Engineer: The target is a restriction endonuclease type IV Mrr domain-containing protein from Thermoprotei.

Target sequence: MLEEGLYLALLKLVREGQAGLGELEEISSLGGDVLVKLLEGLPLRVEEGVVVVEDVAALLVECWRRGIDPVRLALGAGWRDFERLCARVLEEAGYEAVTNLRFKWRGRRYEIDVAAFRRPRVLAVDCKRWSRLRASSLKRAAEAQKARADALAGALRSTHSLAGRVAGWGEVRVYPVVVSIHEGGLRVYEGVPLVPMLKLPGFLREFEAYEEEELYVATR

Starting minibinder sequence: SLREELKEILRKLAETDDPKEAAKLLEELFKLVVKNMGGELSIPDQVIFLVVLGLYSNFKGGMSKEDQKRWASSIVRLIEAFEEEERKR

A model of the two together, with the target as the first chain:
Amino acid sequence: MLEEGLYLALLKLVREGQAGLGELEEISSLGGDVLVKLLEGLPLRVEEGVVVVEDVAALLVECWRRGIDPVRLALGAGWRDFERLCARVLEEAGYEAVTNLRFKWRGRRYEIDVAAFRRPRVLAVDCKRWSRLRASSLKRAAEAQKARADALAGALRSTHSLAGRVAGWGEVRVYPVVVSIHEGGLRVYEGVPLVPMLKLPGFLREFEAYEEEELYVATR
Amino acid sequence: SLREELKEILRKLAETDDPKEAAKLLEELFKLVVKNMGGELSIPDQVIFLVVLGLYSNFKGGMSKEDQKRWASSIVRLIEAFEEEERKR
């Protein structure tokens, strides 16, 4: 509770560079006296009820020195377009990536956050930006992504615009994957990889080992 | 070293007014970071990589030149501050 309140206050300061003390009290659920005491010694300046971060670098290093998790702060500090970032990582790994791939299968409409193509594999990626990862939320995301992967595998056989993407492949294997901005502790659920963003390049390099024994696949 | 390569690119990014050069430097940073993700990373390196990826993502979303230079300079300072703290440990 005290640590989470402090984290939320620091996150706002890292994101915005400054915040009113009243705003920090509200977001942290800490009393002003407690909050000021917890912020003492951090590289922050207080001017007329506003807390100002002059140097975010100094703040993150001091957090690290004190055992306050600077990785969690950096992850929370805001990425504008997580799906595009995920797509770019997949491209660097040799995939042709498409964001927000929309298609229809058996009368239903689907959208894949990132679809990545590298013969004979298609990765159907769901991108989760949740500030708090719970196992139940990850499990639901994995289940939904399995359904999307099944639908994509079907649509790749029959939908003209999608069939061109796998023209000449023969075998097509569609793998659901969930990529999250934060680490959630659960790595695989019902054969669906649950991959934190920092581990995505490593996952992609080792993908074939997972593919052979443990991963859900939808085939065309 | 990896950190020296990152700092060299970031310093150039902090100084350039040419948007085509800035885009090229950001792609170099992205590739360098992604190449080195995937193993066990120290906490400082995790933070460094995340803020570089943040810069990359925000630049693609239309970051101003002033914000670009400020972010790039701040990341250099971050790397240097971590290096100084690591020497004390």
């Amino acid at each position: 509770m005290l640590e989470e309140g402090l984290y939320l206050a620091l996150l706002k300061l890292v994101r915005e560079g400054q915040a009113g003390l009243g705003e920090l009290e509200e977001i942290s659920s800490l009393g002003g006296d407690v909050l000021v005491k917890l912020l003492e010694g951090l590289p922050l300046r207080v001017e007329e009820g506003v807390v100002v971060v002059e140097d975010v670098a100094a703040l993150l290093v001091e957090c690290w020195r004190r055992g306050i998790d600077p990785v969690r702060l950096a992850l929370g500090a805001g990425w504008r377009d997580f799906e595009r970032l995920c797509a770019r990582v997949l491209e660097e790994a040799g995939y042709e990536a498409v964001t927000n791939l929309r298609f229809k299968w058996r009368g239903r409409r689907y959208e894949i956050d990132v679809a990545a193509f590298r013969r004979p594999r298609v990765l159907a990626v769901d991108c989760k930006r949740w500030s708090r990862l719970r196992a139940s939320s990850l499990k639901r995301a994995a289940e939904a992504q399995k359904a999307r992967a099944d639908a994509l595998a079907g649509a790749l056989r029959s939908t003209h615009s999608l069939a061109g993407r796998v023209a000449g492949w023969g075998e097509v294997r569609v793998y659901p994957v969930v990529v999250s901005i934060h680490e959630g502790g659960l790595r695989v659920y019902e054969g669906v990889p649950l991959v934190p963003m920092l581990k995505l390049p490593g996952f992609l390099r080792e993908f074939e080992a997972y593919e052979e024994e443990e991963l859900y696949v939808a085939t065309r | 070293s990896l950190r020296e390569e990152l700092k060299e690119i970031l310093r150039k990014l902090a100084e350039t007014d040419d948007p085509k050069e800035a885009a090229k430097l950001l792609e170099e940073l992205f590739k360098l970071v992604v190449k080195n993700m995937g193993g066990e990373l120290s906490i400082p390196d995790q933070v460094i990589f995340l803020v570089v990826l943040g810069l990359y993502s925000n630049f693609k979303g239309g970051m101003s030149k002033e914000d670009q230079k400020r972010w790039a300079s701040s990341i250099v300072r971050l790397i240097e501050a971590f290096e100084e703290e690591e020497r004390k440990r």

Analyst: All structures and binding effects here are predictions rather than measurements, and may be mistaken.

Engineer: What does M37W do in the binder's second helix?

Analyst: It makes the design less likely to bind, by the model. M37 lies against target L198 and P201. Tryptophan keeps both contacts, hydrogen-bonds to the L198 backbone, and bonds through its own backbone to target R205. However, binder Q46 loses contact with L198, so the larger ring may disturb its neighbors. The starting binder remains the parent sequence.

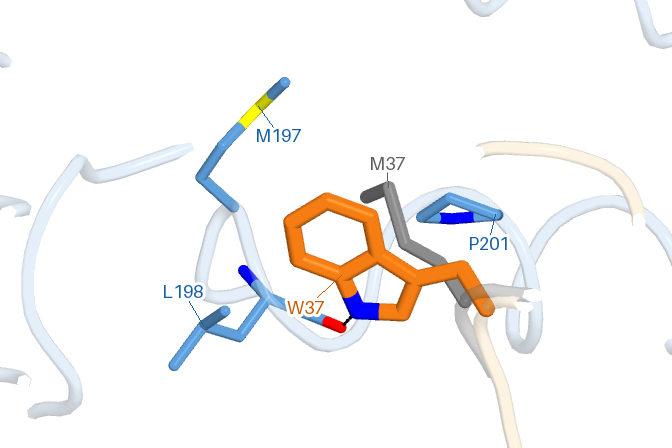
M37W is shown near target M197, L198 and P201, with the old side chain gray, the new one orange and target residues blue. Throughout, dashed lines are the polar contacts of just the one model drawn; the discussion ignores those that don't recur across predictions.

Engineer: What about E27R, on the same helix?

Analyst: The model makes binding far less likely. E27 forms a salt bridge with target R88, whereas arginine finds no lasting partner. Binder S57 also loses its hydrogen bond to the backbone of target R80. The probable cause is that a positive side chain replaces the negative one that complements R88. E27 stays.

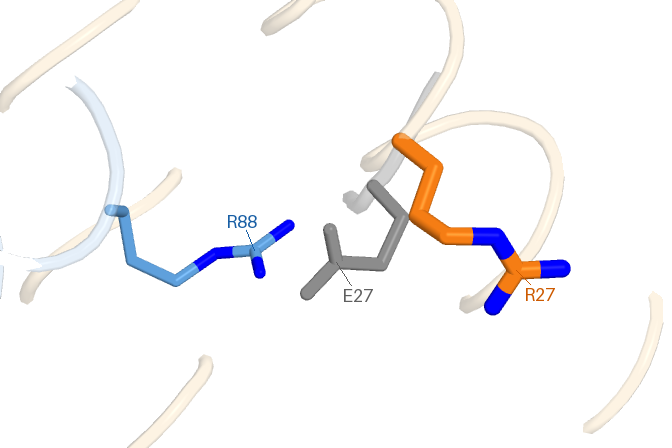
Binder substitution E27R is shown beside target R88.

Engineer: How does I43F fare in the third helix?

Analyst: This design is predicted to be much less likely to bind, so I43 stays. Both side chains touch target W64, P70 and V71. Around them, though, binder Q46, E85 and E86 lose contact with target V71, V61 and W64, respectively, and binder K88 approaches the similarly charged target R65. The rigid ring may fit here only by displacing its surroundings.

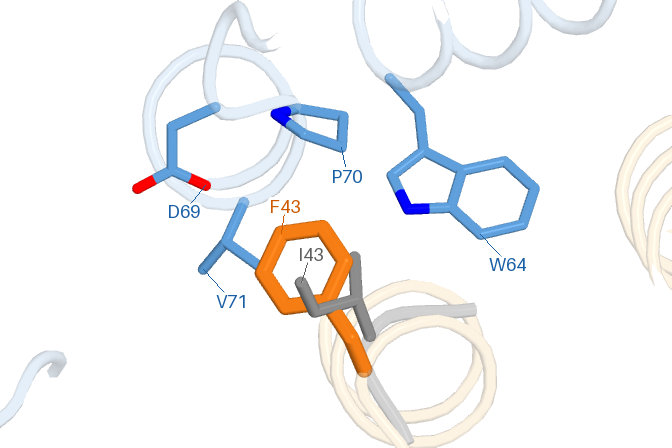
I43F is drawn with target W64, D69, P70 and V71.

Engineer: And F30Y, S57I and A81V together?

Analyst: Binding becomes far less likely, by the model, and none is kept. In the parent sequence, F30 rests against target R88 and V89, S57 hydrogen-bonds to the backbone of target R80, and A81 grazes target V61. The substitutions add a hydroxyl at 30, remove one at 57 and add bulk at 81. The model cannot place this binder reliably, so there are no new contacts to interpret, and no single substitution can be blamed.

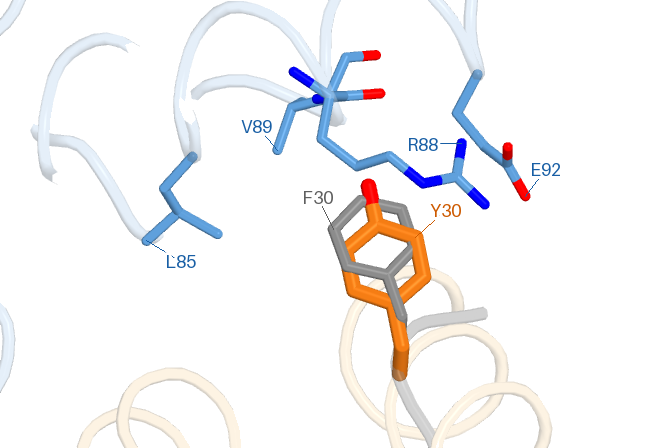
F30Y appears with target L85, R88, V89 and E92.

Engineer: What happens with K60L in the third helix?

Analyst: The design is more likely to bind, by the model, and becomes the parent sequence. Lysine has no steady contact here, while leucine settles against target R84. Binder S57 gains contacts with target W79 and L85, and binder N58 hydrogen-bonds to the backbone of target A77. Leucine plausibly suits the hydrocarbon stem of R84 without bringing another positive charge near it.

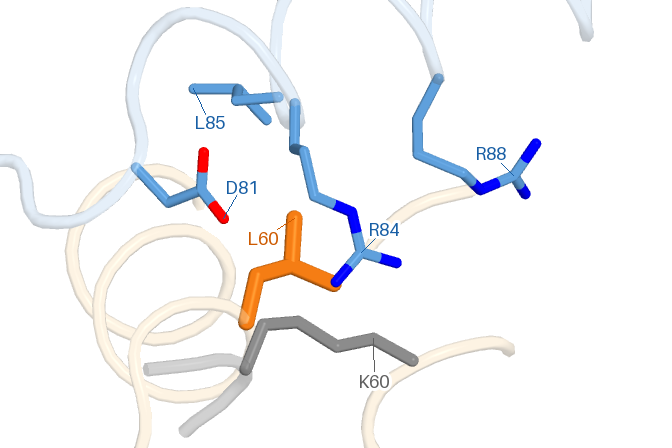
K60L is shown among target D81, R84, L85 and R88.

Engineer: One helical turn back, what does Y56T do?

Analyst: It leaves the design much less likely to bind in the prediction. Y56 lies along target L85 and R88 and hydrogen-bonds to R88. Threonine retains only L85, and contacts farther away with target A77 and W64 also drop out. Although it has a hydroxyl, threonine seems too short to stand in for tyrosine, which stays.

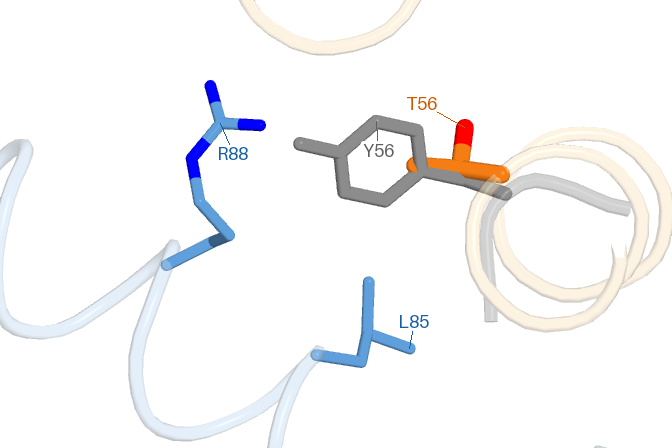
Y56T is pictured with target L85 and R88.

Engineer: What about G54A, also in that helix?

Analyst: By the model, binding is more likely, so A54 joins L60 in the parent sequence. Glycine only brushes target G78 and W79, whereas alanine rests against W79. Binder N58 and R89 lose hydrogen bonds to the target backbone, but the added methyl may compensate by filling a small gap. Alanine also generally stabilizes a helix better than glycine.

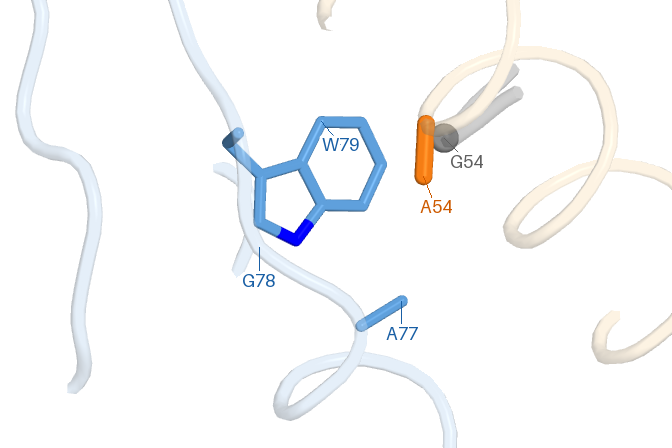
G54A is shown next to target A77, G78 and W79.

Engineer: How does G62F fare in the following loop?

Analyst: Predicted binding is about as likely as before, and G62 stays. Glycine hardly meets target R80, while F62 hydrogen-bonds to it through the binder backbone, with no contact evident for the ring. Elsewhere, binder M37 and L53 gain target M197, while binder V34 and L50 lose target P201 and L75, respectively. Such shifts may cancel out.

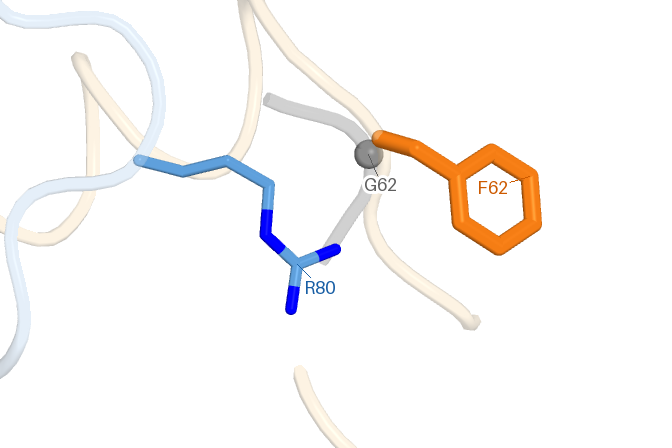
G62F is drawn beside target R80.

Engineer: And V47I in the third helix?

Analyst: That design is less likely to bind, according to the model, so valine remains. Either residue contacts target P70 and V71. With isoleucine, however, binder I43 loses target W64 and P70, and binder Q46 loses target V71. This suggests a snug site where one extra carbon pushes neighbors away.

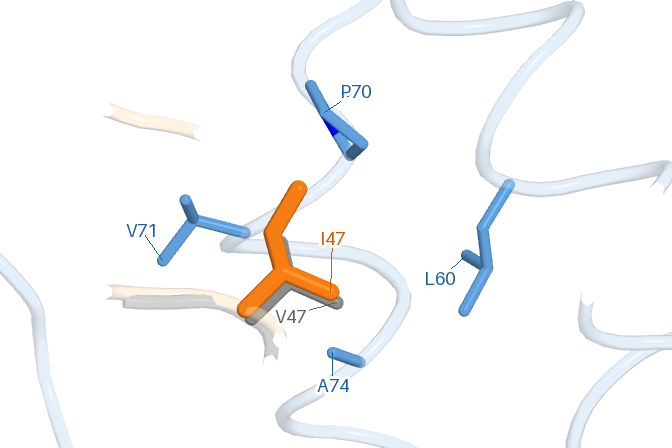
V47I appears with target L60, P70, V71 and A74.

Engineer: Returning to binder position 60, what does L60A do?

Analyst: The model finds it far less likely to bind. In the parent sequence, leucine contacts target R84 and L85. Alanine merely skims R84, and binder S57 loses L85 too. A methyl group is apparently too small to cover this patch, so leucine stays.

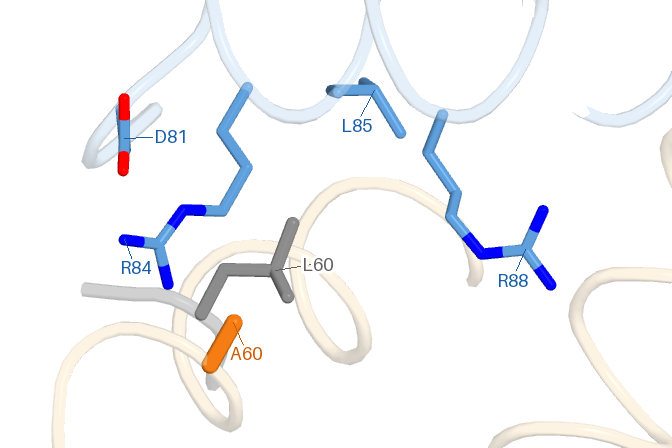
Binder substitution L60A is shown with target D81, R84, L85 and R88.

Engineer: And L60Q?

Analyst: Binding is again predicted to be much less likely, and leucine is retained. Glutamine holds neither of leucine's contacts. Binder S57 loses target L85, and binder N58 loses both its packing and its hydrogen bond with target R80. Taken with lysine and alanine, this suggests that the position needs nonpolar bulk, which length alone does not supply.

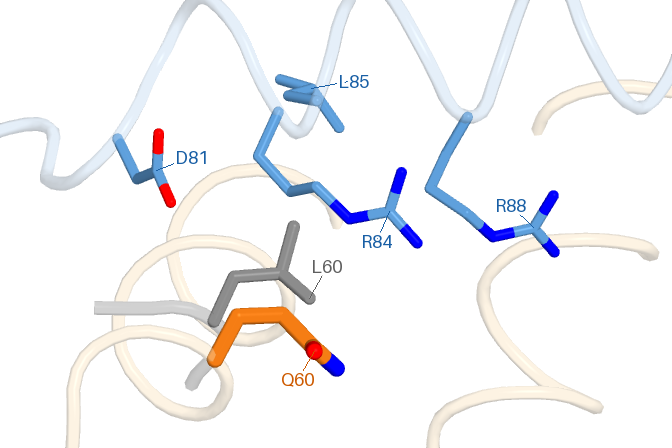
Binder substitution L60Q is drawn near target D81, R84, L85 and R88.

Engineer: What comes of combining V51Y, W71A and R89Q?

Analyst: Together they make binding more likely, by the model, and all three enter the parent sequence. In the third helix, V51 scarcely reaches target A74, while tyrosine spans target L60, A74 and A77. In the fourth helix, W71A gives up a faint contact with A77, and at the binder's tip, R89Q loosens contact with target W64. Binder M37 and L53 also gain target M197. Tyrosine may fill a nonpolar hollow using room that tryptophan vacates, but no design separates the three effects.

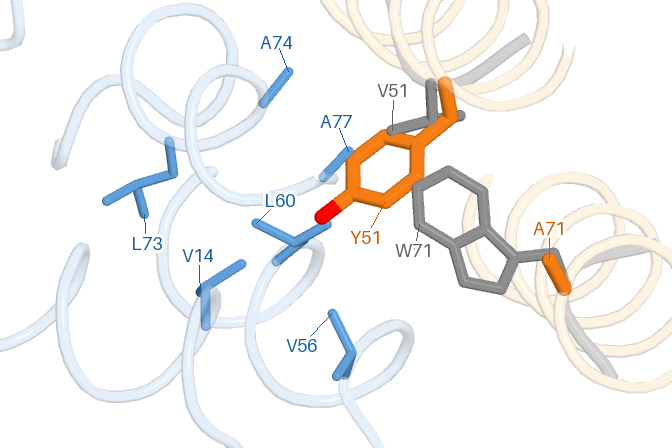
V51Y and W71A are shown with target V14, V56, L60, L73, A74 and A77.

Engineer: How about L53V in the third helix?

Analyst: The modelled likelihood of binding is essentially unchanged, so L53 stays. Leucine touches target W79, L85 and M197, and the shorter valine keeps the first two. Binder S57 trades a hydrogen bond with the backbone of target D81 for one with that of R80. Covering W79 and L85 may be enough here.

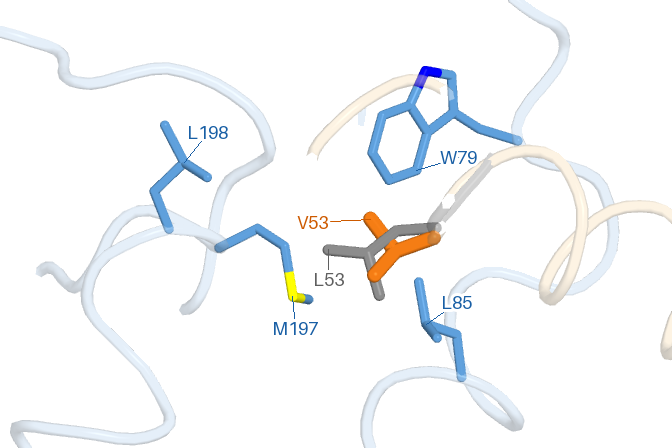
L53V is pictured among target W79, L85, M197 and L198.

Engineer: What does E85K do in the fourth helix?

Analyst: By the model, the design is about equally likely to bind, and E85 remains. Both residues lie against target V61, W64 and R65, but lysine replaces a salt bridge to R65 with neighboring positive charges. Binder I43 also gains target V71. Packing seems to matter more than charge at this position.

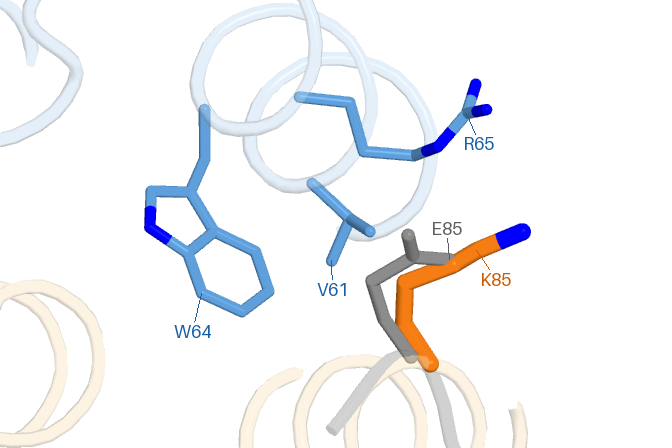
E85K is shown alongside target V61, W64 and R65.

Engineer: And R77V, on that same helix?

Analyst: It makes binding neither more nor less likely to any clear degree in the model, so R77 stays. Arginine forms a salt bridge with target D55, while valine only grazes target A57. The contacts do not explain why losing that bridge costs so little.

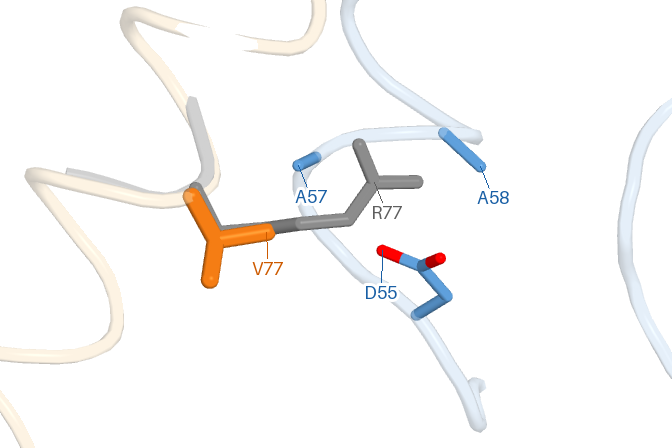
R77V appears near target D55, A57 and A58.

Engineer: What happens with E86N, near that helix's end?

Analyst: The predicted chance of binding stays about level, and E86 is kept. Glutamate leans against target W64, which the shorter asparagine hardly reaches. Other binder residues, including P44 and F82, also cover W64, perhaps making this contact dispensable.

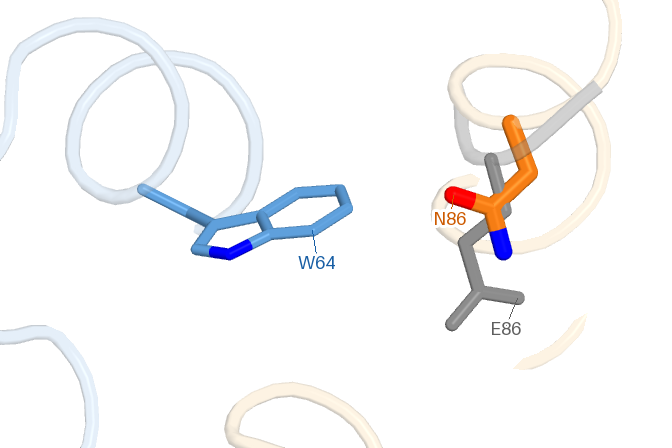
E86N is drawn beside target W64.

Engineer: Which design comes out best overall?

Analyst: The one carrying V51Y, G54A, K60L, W71A and R89Q. By the model, it is far more likely to bind than the starting binder, and its interface is confidently predicted.

Final sequence: SLREELKEILRKLAETDDPKEAAKLLEELFKLVVKNMGGELSIPDQVIFLYVLALYSNFLGGMSKEDQKRAASSIVRLIEAFEEEERKQ

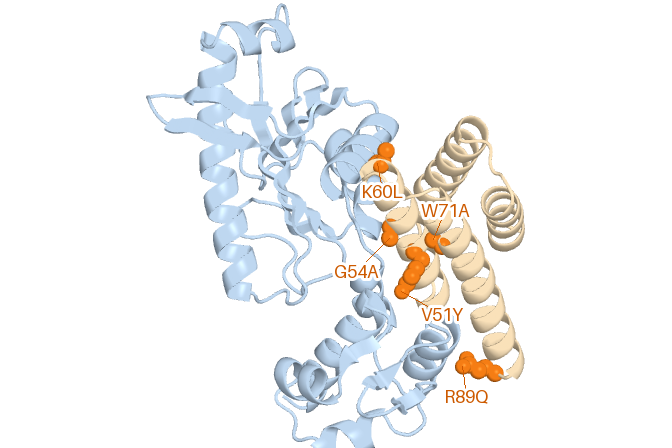
The whole final complex is shown with the target pale blue, the binder pale orange and side chains that differ from the start as orange spheres.

Engineer: What does this target want from a binder?

Analyst: The predictions favor a closely fitted, largely nonpolar face on the third helix. That means I43 and V47 against target P70 and its neighbors, L50, A54 and leucine or valine at 53 against target W79, and leucine at 60 against target R84. Tyrosine at 51 is favored in combination with A71 and Q89. On either side, binder F30 and M37 cover target V89 and L198, while binder L78 and F82 cover target L60 and W64.

Among polar contacts, the predictions favor keeping binder E27 and Y56 paired with target R88. Binder S57 and N58 also bond to the target backbone around R80, though neither is varied alone. The salt bridges from binder positions 77 and 85 appear more negotiable, as do the side chains at 62 and 86.

The predictions argue against extra bulk at binder positions 37, 43 and 47, a positive charge at 27, a short side chain at 56, a small or polar one at 60, and the combination of F30Y, S57I and A81V.